# Editing a minibinder against a RES domain-containing protein

The surface in question, on a RES domain-containing protein from Gammaproteobacteria, is made of helices and adjoining loops. It mixes hydrophobic side chains with charged ones, several of them arginines.

Target: MSADLFRAIPESKLAASAQGIKRQMSARIPSNVPYVVDNLWEWSRPEHYPSRRHSIYASPTPELALLNASAALVGSDRYVACRLIVAPSAIKLAQLEVVDARHHADIRLITQWLSRHSKELTEISVAQKRDIALLFLPGLRRDELEKLRLESGVVGELCELVRTHATFWATASSVPRKGEGELFFELIDESGSYRLEPI

Starting binder, an 85-residue miniprotein: MRRRRRDRRDRRDDYLEFIKDSFDFFFAFFPDDGREFFRNYEEAIRDDDDIVVAFLREFREFFEENYGDDDLDDFLEYRIREYRR

This is the structural model for those sequences.
């Protein structure tokens, strides 16, 4: 059966949301984690999981959707809980073990590795420093990072750390639960859409 | 998408605080230049600049004088155009 997905939106946007919301064509770079972490998560993403850069965030319950929306606002806009209407076969979906990706242990895994290797990294050539610095760019593509992995031993070691020790995708679920974990989905088809119905 | 104009600065301040830890290890790579990069980036996003475009512009400037080459500069210019609105 399809997942029960919810979002809270401003009341002023209900009419537009009922007519269908299409996939955002351009990547949107997540701002809740360091860019280097987002880049490594996108590089390591299994094909059946959604890309965070093309995802819509949702909640497993309407109460959580309202809670998440109200945490961002004070008083002026009224948010309405909506059921998200989309065919399950039209989306890739993931739910994290954490309420927000900013709390994921992979962030510390990656940043501590970089910190432990910082002294070694300050002694490498300018060209090597430049290659490593590209990991910090917002929205590095999987193929761009793969090229760096093949050309830089340091990037290769970090990618191997992620492949063997990171848990972001390994602990995610494609079957949503009523728990608190952050939930996001991606429309598979560029022409696909979803709707929001007020509860 | 932006919700309200007065809330943009609060969200940018929240974003900056959140990513400061990631800049700690960036400073380990580039001790003196990295702190200048962060100060310039922080100033660039204080007002209405897009945080991704601002990052790319400051990154380009940071690397152009000391670490960049024509291929890197062309790549960063292309990427900035990709994210502009």
């Amino acid at each position: 059966m399809s997942a029960d997905l919810f979002r809270a939106i401003p009341e002023s946007k209900l009419a537009a949301s009922a007519q269908g919301i299409k996939r955002q064509m351009s990547a949107r770079i997540p701002s809740n984690v360091p860019y280097v972490v987002d880049n490594l998560w996108e590089w390591s993403r299994p094909e059946h999981y959604p890309s965070r850069r093309h995802s819509i965030y949702a909640s497993p319950t309407p109460e959580l959707a309202l809670l998440n929306a109200s945490a961002a606002l004070v008083g002026s806009d009224r948010y309405v809980a909506c059921r998200l209407i989309v065919a399950p076969s039209a989306i890739k979906l993931a739910q994290l073990e954490v309420v927000d990706a900013r709390h994921h242990a992979d962030i510390r895994l990656i940043t501590q590795w970089l910190s432990r290797h910082s002294k070694e990294l300050t002694e490498i050539s300018v060209a090597q420093k430049r290659d490593i610095a590209l990991l910090f760019l917002p929205g590095l593509r999987r193929d761009e990072l793969e090229k760096l992995r093949l050309e830089s031993g340091v990037v290769g070691e970090l990618c191997e750390l992620v492949r063997t020790h990171a848990t972001f995708w390994a602990t995610a679920s494609s079957v949503p639960r009523k728990g608190e974990g952050e939930l996001f989905f991606e429309l598979i088809d560029e022409s696909g859409s979803y709707r929001l119905e007020p509860i | 998408m932006r919700r309200r104009r007065r809330d943009r600065r609060d969200r940018r301040d929240d974003y900056l605080e959140f990513i400061k830890d990631s800049f700690d290890f960036f400073f380990a790579f580039f001790p003196d230049d990295g702190r200048e990069f962060f100060r310039n980036y922080e100033e660039a996003i204080r007002d209405d600049d897009d945080i991704v475009v601002a990052f790319l512009r400051e990154f380009r400037e940071f690397f152009e004088e000391n670490y960049g080459d024509d291929d890197l500069d062309d790549f960063l210019e292309y990427r900035i155009r990709e994210y502009r609105r």

All structures and effects on binding below come from computation and have not been tested experimentally. A script chose the edits, and each candidate was made from and compared with the incumbent, the best design so far.

## Candidate 1: p.Phe25Met + p.Phe29Tyr + p.Tyr41Asn

Predicted affinity decreased with these edits, which replaced two phenylalanines in the binder's first helix and a tyrosine in its second. Neither this candidate nor the starting design could be placed reliably on the target, so contacts could not explain the difference.

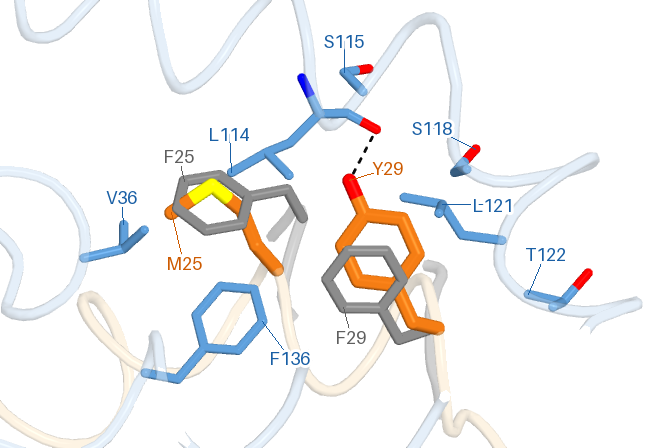
The p.Phe25Met and p.Phe29Tyr edits near target Leu114, Leu121 and Phe136, with old side chains gray, new ones orange and target residues blue. Dashes in these pictures mark polar contacts in a single prediction; some don't hold up in repeat predictions, and the text doesn't count them.

## Candidate 2: p.Arg3Met + p.Phe55Val + p.Tyr67Gln

This combination lowered predicted affinity. It removed a charge from the binder's N-terminal loop and two aromatic rings from helix 3, but the binding mode remained uncertain and no cause could be assigned.

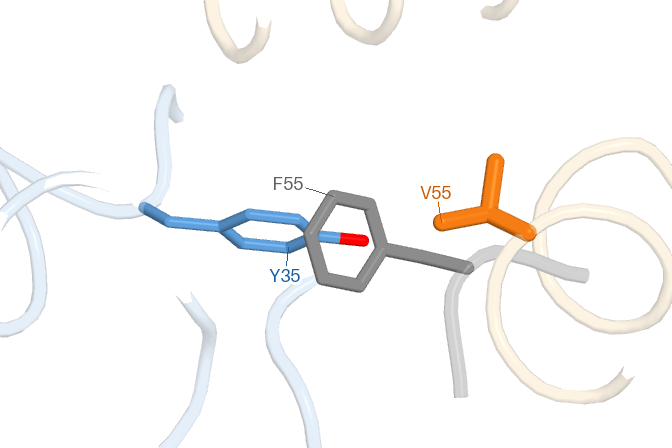
The p.Phe55Val edit near target Tyr35, with the old binder overlaid on the new pose.

## Candidate 3: p.Leu56Trp

On its own, p.Leu56Trp decreased predicted affinity. The bulky indole may have fitted poorly in helix 3, though there was no dependable pose to check this against.

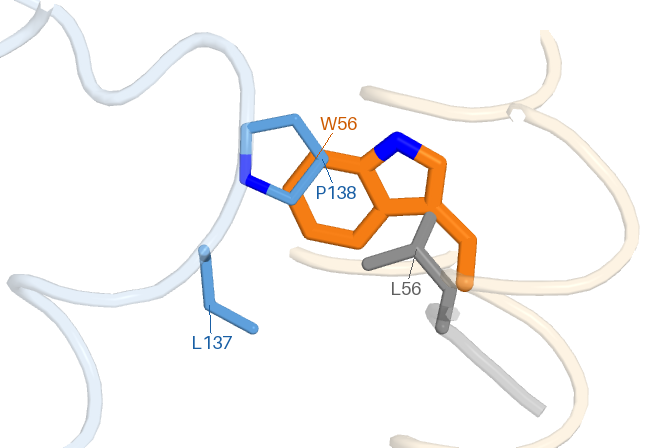
The p.Leu56Trp edit beside target Leu137 and Pro138.

## Candidate 4: p.Arg3Met + p.Leu56Gly

Predicted affinity fell with this pair, and placement stayed unresolved. Glycine removes the side chain and tends to destabilize helices, but its effect could not be separated from that of the loop edit.

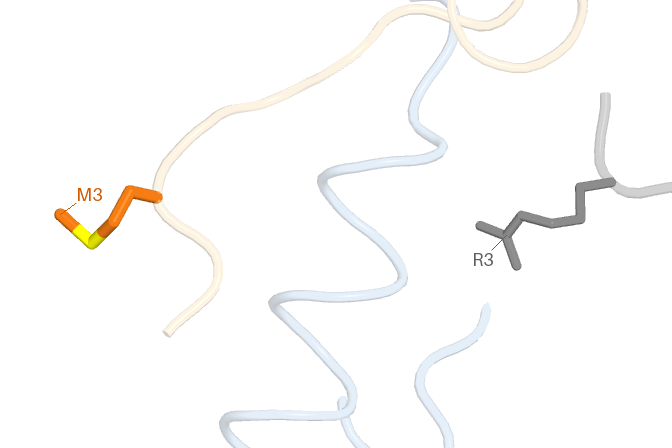
The p.Arg3Met edit, with the old binder overlaid on the new pose and no target residue near enough to draw.

## Candidate 5: p.Ala28Arg + p.Phe55Tyr + p.Leu72Trp

These edits brought a decrease in predicted affinity. They enlarged side chains in helices 1, 3 and 4 without yielding a trustworthy interface to interpret. The starting design remained the incumbent.

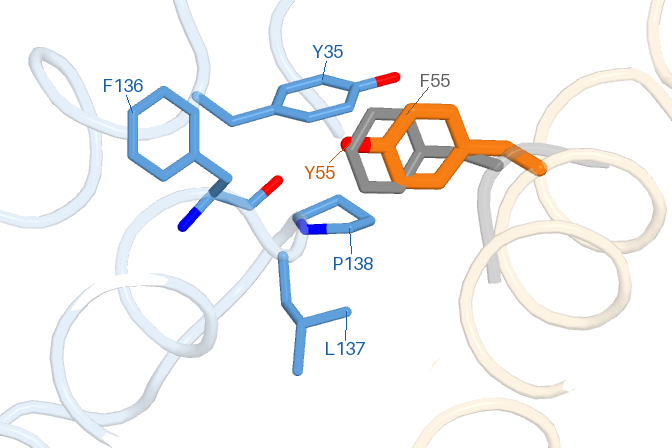
The p.Phe55Tyr edit near target Tyr35, Phe136, Leu137 and Pro138.

## Candidate 6: p.Arg79Lys

Predicted affinity increased with p.Arg79Lys, which was carried forward. The binder now had a well-defined pose. In helix 4, Lys79 formed a salt bridge with target Glu144 and a hydrogen bond to the backbone of Gly139, despite the like charge of target Arg141 nearby.

Arginine is also positive, so charge alone was not the explanation. Lysine's smaller head group may have fitted this spot better, although Arg79 had no reliable contacts for comparison.

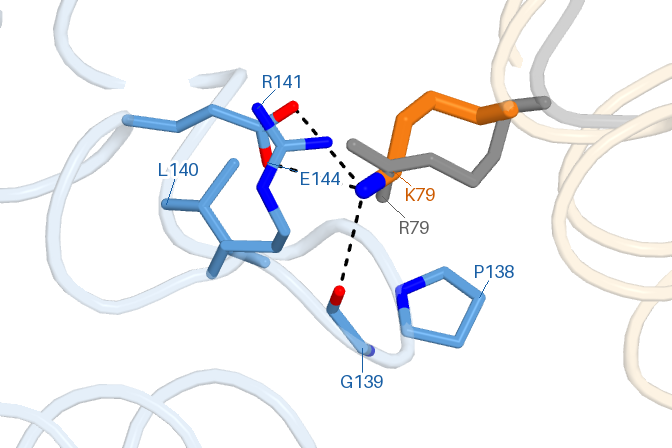
The p.Arg79Lys edit among target Gly139, Arg141 and Glu144.

## Candidate 7: p.Phe26Ile + p.Phe55His + p.Phe75Met

Together these caused a large decrease in predicted affinity, and the pose became uncertain. In the incumbent, binder Phe26 grazed target Phe136, Phe55 lay against Phe136, Leu137 and Pro138, and Phe75 rested on Glu144. Polar histidine may have suited the hydrophobic patch poorly, but any of the replacements could have contributed.

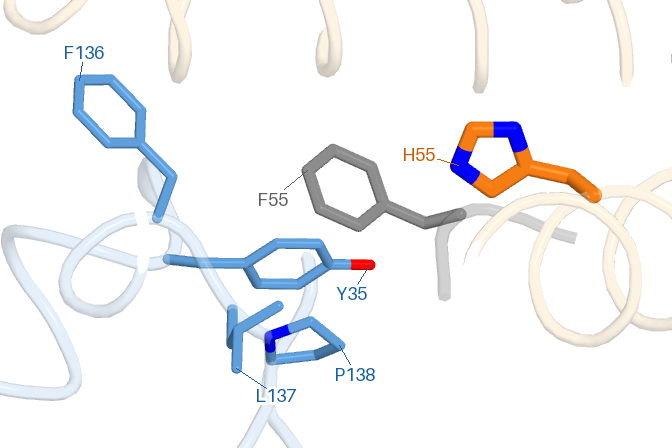
The p.Phe55His edit near target Phe136, Leu137 and Pro138, with the variant overlaid on the earlier pose.

## Candidate 8: p.Tyr83Trp

Predicted affinity was essentially unchanged by p.Tyr83Trp, which was not retained. At the end of the binder's helix 4, either ring leaned on target Ile29, suggesting that the extra bulk found little more to touch.

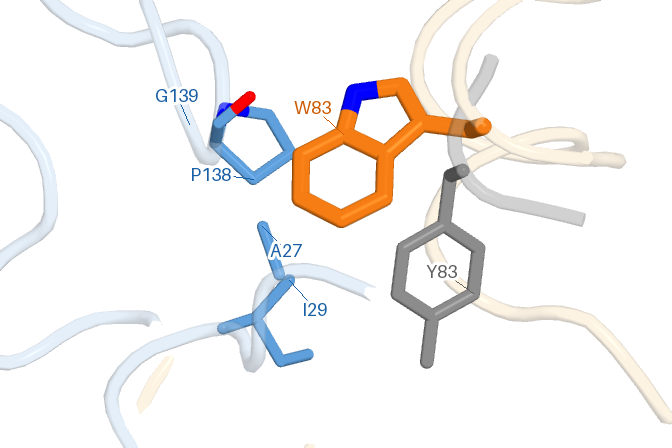
The p.Tyr83Trp edit beside target Ala27, Ile29 and Pro138.

## Candidate 9: p.Phe55Val + p.Phe59Asp + p.Tyr78Glu

A steep drop in predicted affinity followed, leaving no credible pose. Binder Phe55 had covered target Phe136 through Pro138, Phe59 had contacted Ala133 and Leu137, and Tyr78 had hydrogen-bonded to Arg141. Valine offers less contact area, and aspartate is costly to bury against hydrophobic groups. Those penalties plausibly outweighed any attraction between the new Glu78 and target Arg141.

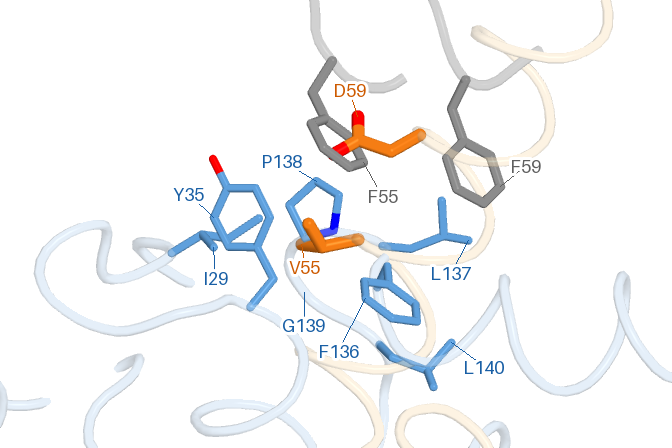
The p.Phe55Val and p.Phe59Asp edits near target Phe136, Leu137 and Pro138, with the variant overlaid on the earlier pose.

## Candidate 10: p.Phe23Ile + p.Phe75Lys

With this pair, predicted affinity decreased sharply and the binder could no longer be placed with confidence. Its Phe23 had only brushed target Phe136, while Phe75 had lain against Glu144. Lysine might seem a natural partner for that glutamate, but binder Lys79 already paired with it. Losing hydrophobic bulk at either position may have mattered more.

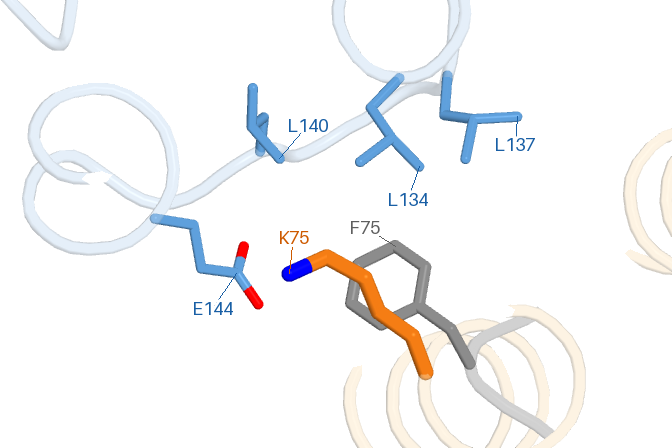
The p.Phe75Lys edit near target Leu134, Leu137 and Glu144.

## Candidate 11: p.Phe29Ile + p.Phe55Tyr

This pair raised predicted affinity and joined the incumbent. Binder Phe29 had contacted target Leu121 and Ile132, whereas isoleucine met Leu121, Thr122 and Lys129. Tyr55 kept Phe136 and Pro138, exchanged Leu137 for Tyr35, and hydrogen-bonded to the backbone of target Phe136. Elsewhere, binder Phe18 reached target Arg102, while Asp71 lost its salt bridge to Arg130.

Tyrosine's appeal was probably a polar bond added without giving up the ring. Still, neither edit was isolated, and the same tyrosine had been part of the decrease in candidate 5, on a different background.

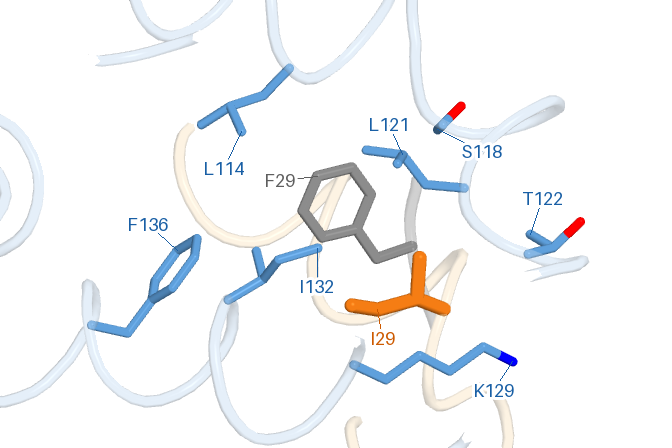
The p.Phe29Ile edit near target Leu121, Thr122, Lys129 and Ile132.

## Candidate 12: p.Phe25Arg + p.Tyr55Met + p.Leu76Lys

Predicted affinity plunged under these edits, and the defined pose was lost. Binder Phe25 had nestled among target Leu114, Ser118, Leu121, Ile132 and Phe136, and Leu76 had touched Leu137. Both substitutions put charge where the partners had been largely hydrophobic, while Met55 lacked tyrosine's ring and hydroxyl. All three were plausible liabilities.

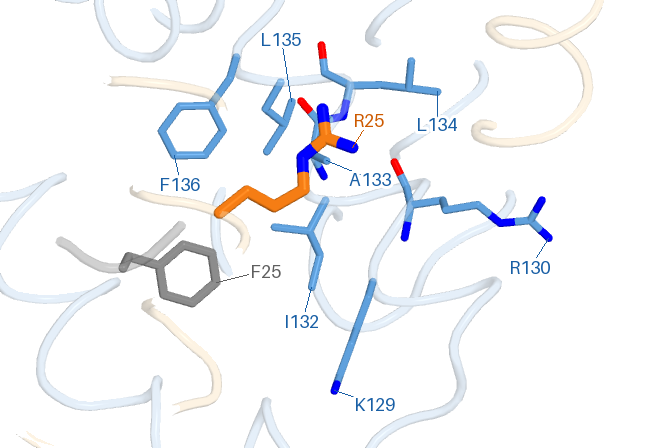
The p.Phe25Arg edit near target Ile132, Ala133 and Phe136, with the variant overlaid on the earlier pose.

## Candidate 13: p.Asp10Glu + p.Phe63Met

An increase in predicted affinity made this candidate the incumbent. Loop position 10 had no persistent target contact with either acid. In helix 3, Met63 preserved phenylalanine's contacts with target Arg130 and Ala133 and added Leu134, perhaps because a flexible chain followed the surface more closely.

Binder Ala28 also gained a backbone hydrogen bond to target Thr122, and Tyr67 reached Lys129, while Phe25 lost Ser118, Leu121 and Ile132. The gain therefore could not be assigned to one contact or edit.

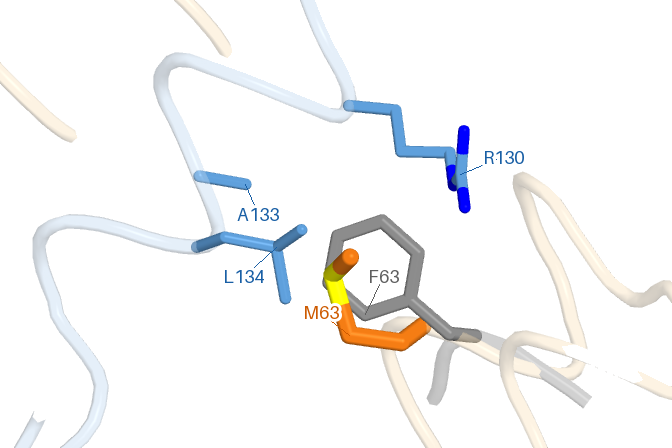
The p.Phe63Met edit beside target Arg130, Ala133 and Leu134.

## Candidate 14: p.Arg4Thr + p.Ser22Asp + p.Phe30Tyr

Predicted affinity rose, and all three edits were kept. Binder Ser22 had touched target Pro34. Asp22 additionally contacted Tyr35 and Phe136 and hydrogen-bonded to the backbone of Tyr35 and Val36. Carboxylates are good acceptors for the exposed amides at the start of a helix, making this a plausible source of the gain.

Binder position 4 remained without lasting contacts. Phe30 had rested on target Lys129 and Ala133, whereas Tyr30 only skimmed Lys129 and Arg130. The pose also shifted, bringing binder Phe25 onto target Ile132 and Ala133, and breaking the Ala28 hydrogen bond.

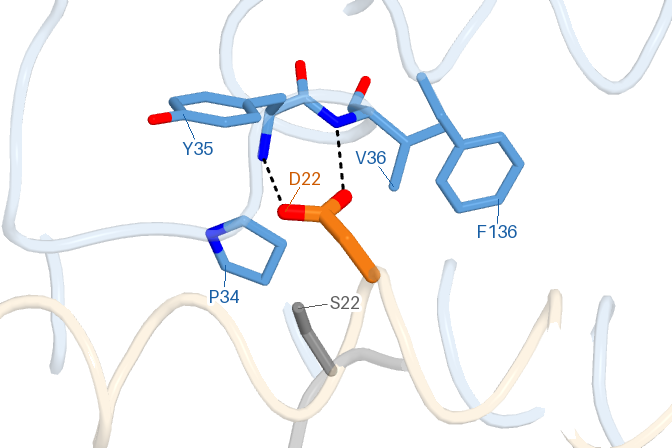
The p.Ser22Asp edit near target Pro34, Tyr35, Val36 and Phe136, with the old binder overlaid on the new pose.

## Candidate 15: p.Phe25Leu + p.Tyr67Leu + p.Tyr83Phe

These substitutions greatly decreased predicted affinity and were discarded. The pose moved. Binder Leu25 kept target Phe136 but traded Ile132 and Ala133 for Thr111 and Leu114. Leu67 retained Val126, Lys129 and Arg130, while Phe83 added Ala27, Pro138 and Gly139 to its contact with target Ile29.

Meanwhile, binder Ile29 lost target Ser118 and Thr122, and Val52 lost Pro138. Smaller side chains at 25 and 67 may have seated the binder less well, but the contacts did not clearly explain so large a drop.

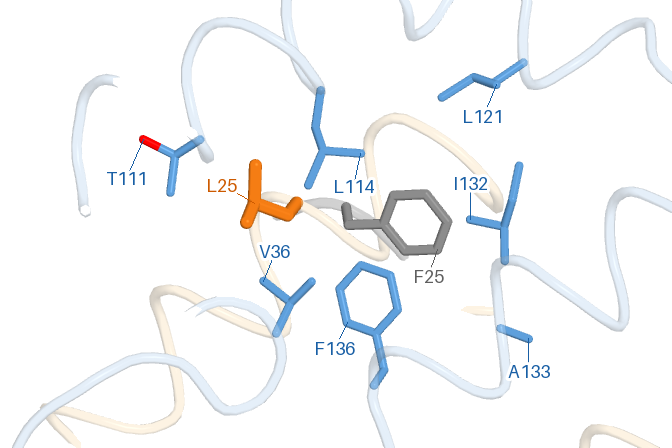
The p.Phe25Leu edit among target Thr111, Leu114, Ile132, Ala133 and Phe136.

## What this target wants from a binder

Candidate 14 was the best overall, with a confidently modeled interface and far higher predicted affinity than the start. It carried p.Arg4Thr + p.Asp10Glu + p.Ser22Asp + p.Phe29Ile + p.Phe30Tyr + p.Phe55Tyr + p.Phe63Met + p.Arg79Lys.

Final binder: MRRTRRDRRERRDDYLEFIKDDFDFFFAIYPDDGREFFRNYEEAIRDDDDIVVAYLREFREFMEENYGDDDLDDFLEYKIREYRR

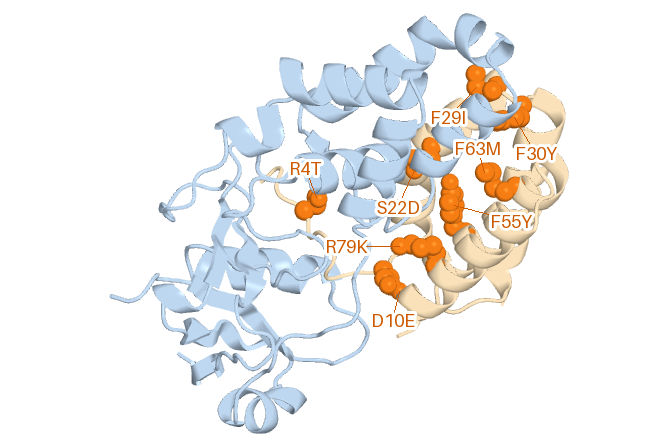
The final complex, with the target pale blue, the binder pale orange and side chains that differ from the start as orange spheres.

The predictions favored hydrophobic coverage of target Ile132 through Pro138, supplied by binder Phe25, Tyr55, Leu56, Phe59, Met63, Phe75 and Leu76. They favored aromatic rings at 25, 55 and 59, a flexible nonpolar chain at 63, and isoleucine at 29 against target Leu121 and Thr122.

Around this core, the favored design bonded to the target's backbone through Asp22, Tyr55 and Lys79. Binder Asp69, Lys79 and Glu82 formed salt bridges with target Arg130, Glu144 and Arg141, respectively.

The predictions disfavored combinations that put charge at binder positions 25, 59, 75 or 76, or removed the ring at 25 or 55, as well as tryptophan at 56 in the starting design. Most edits came in groups, so these preferences remain inferences. Lysine at 79 was the only gain traced to a single edit.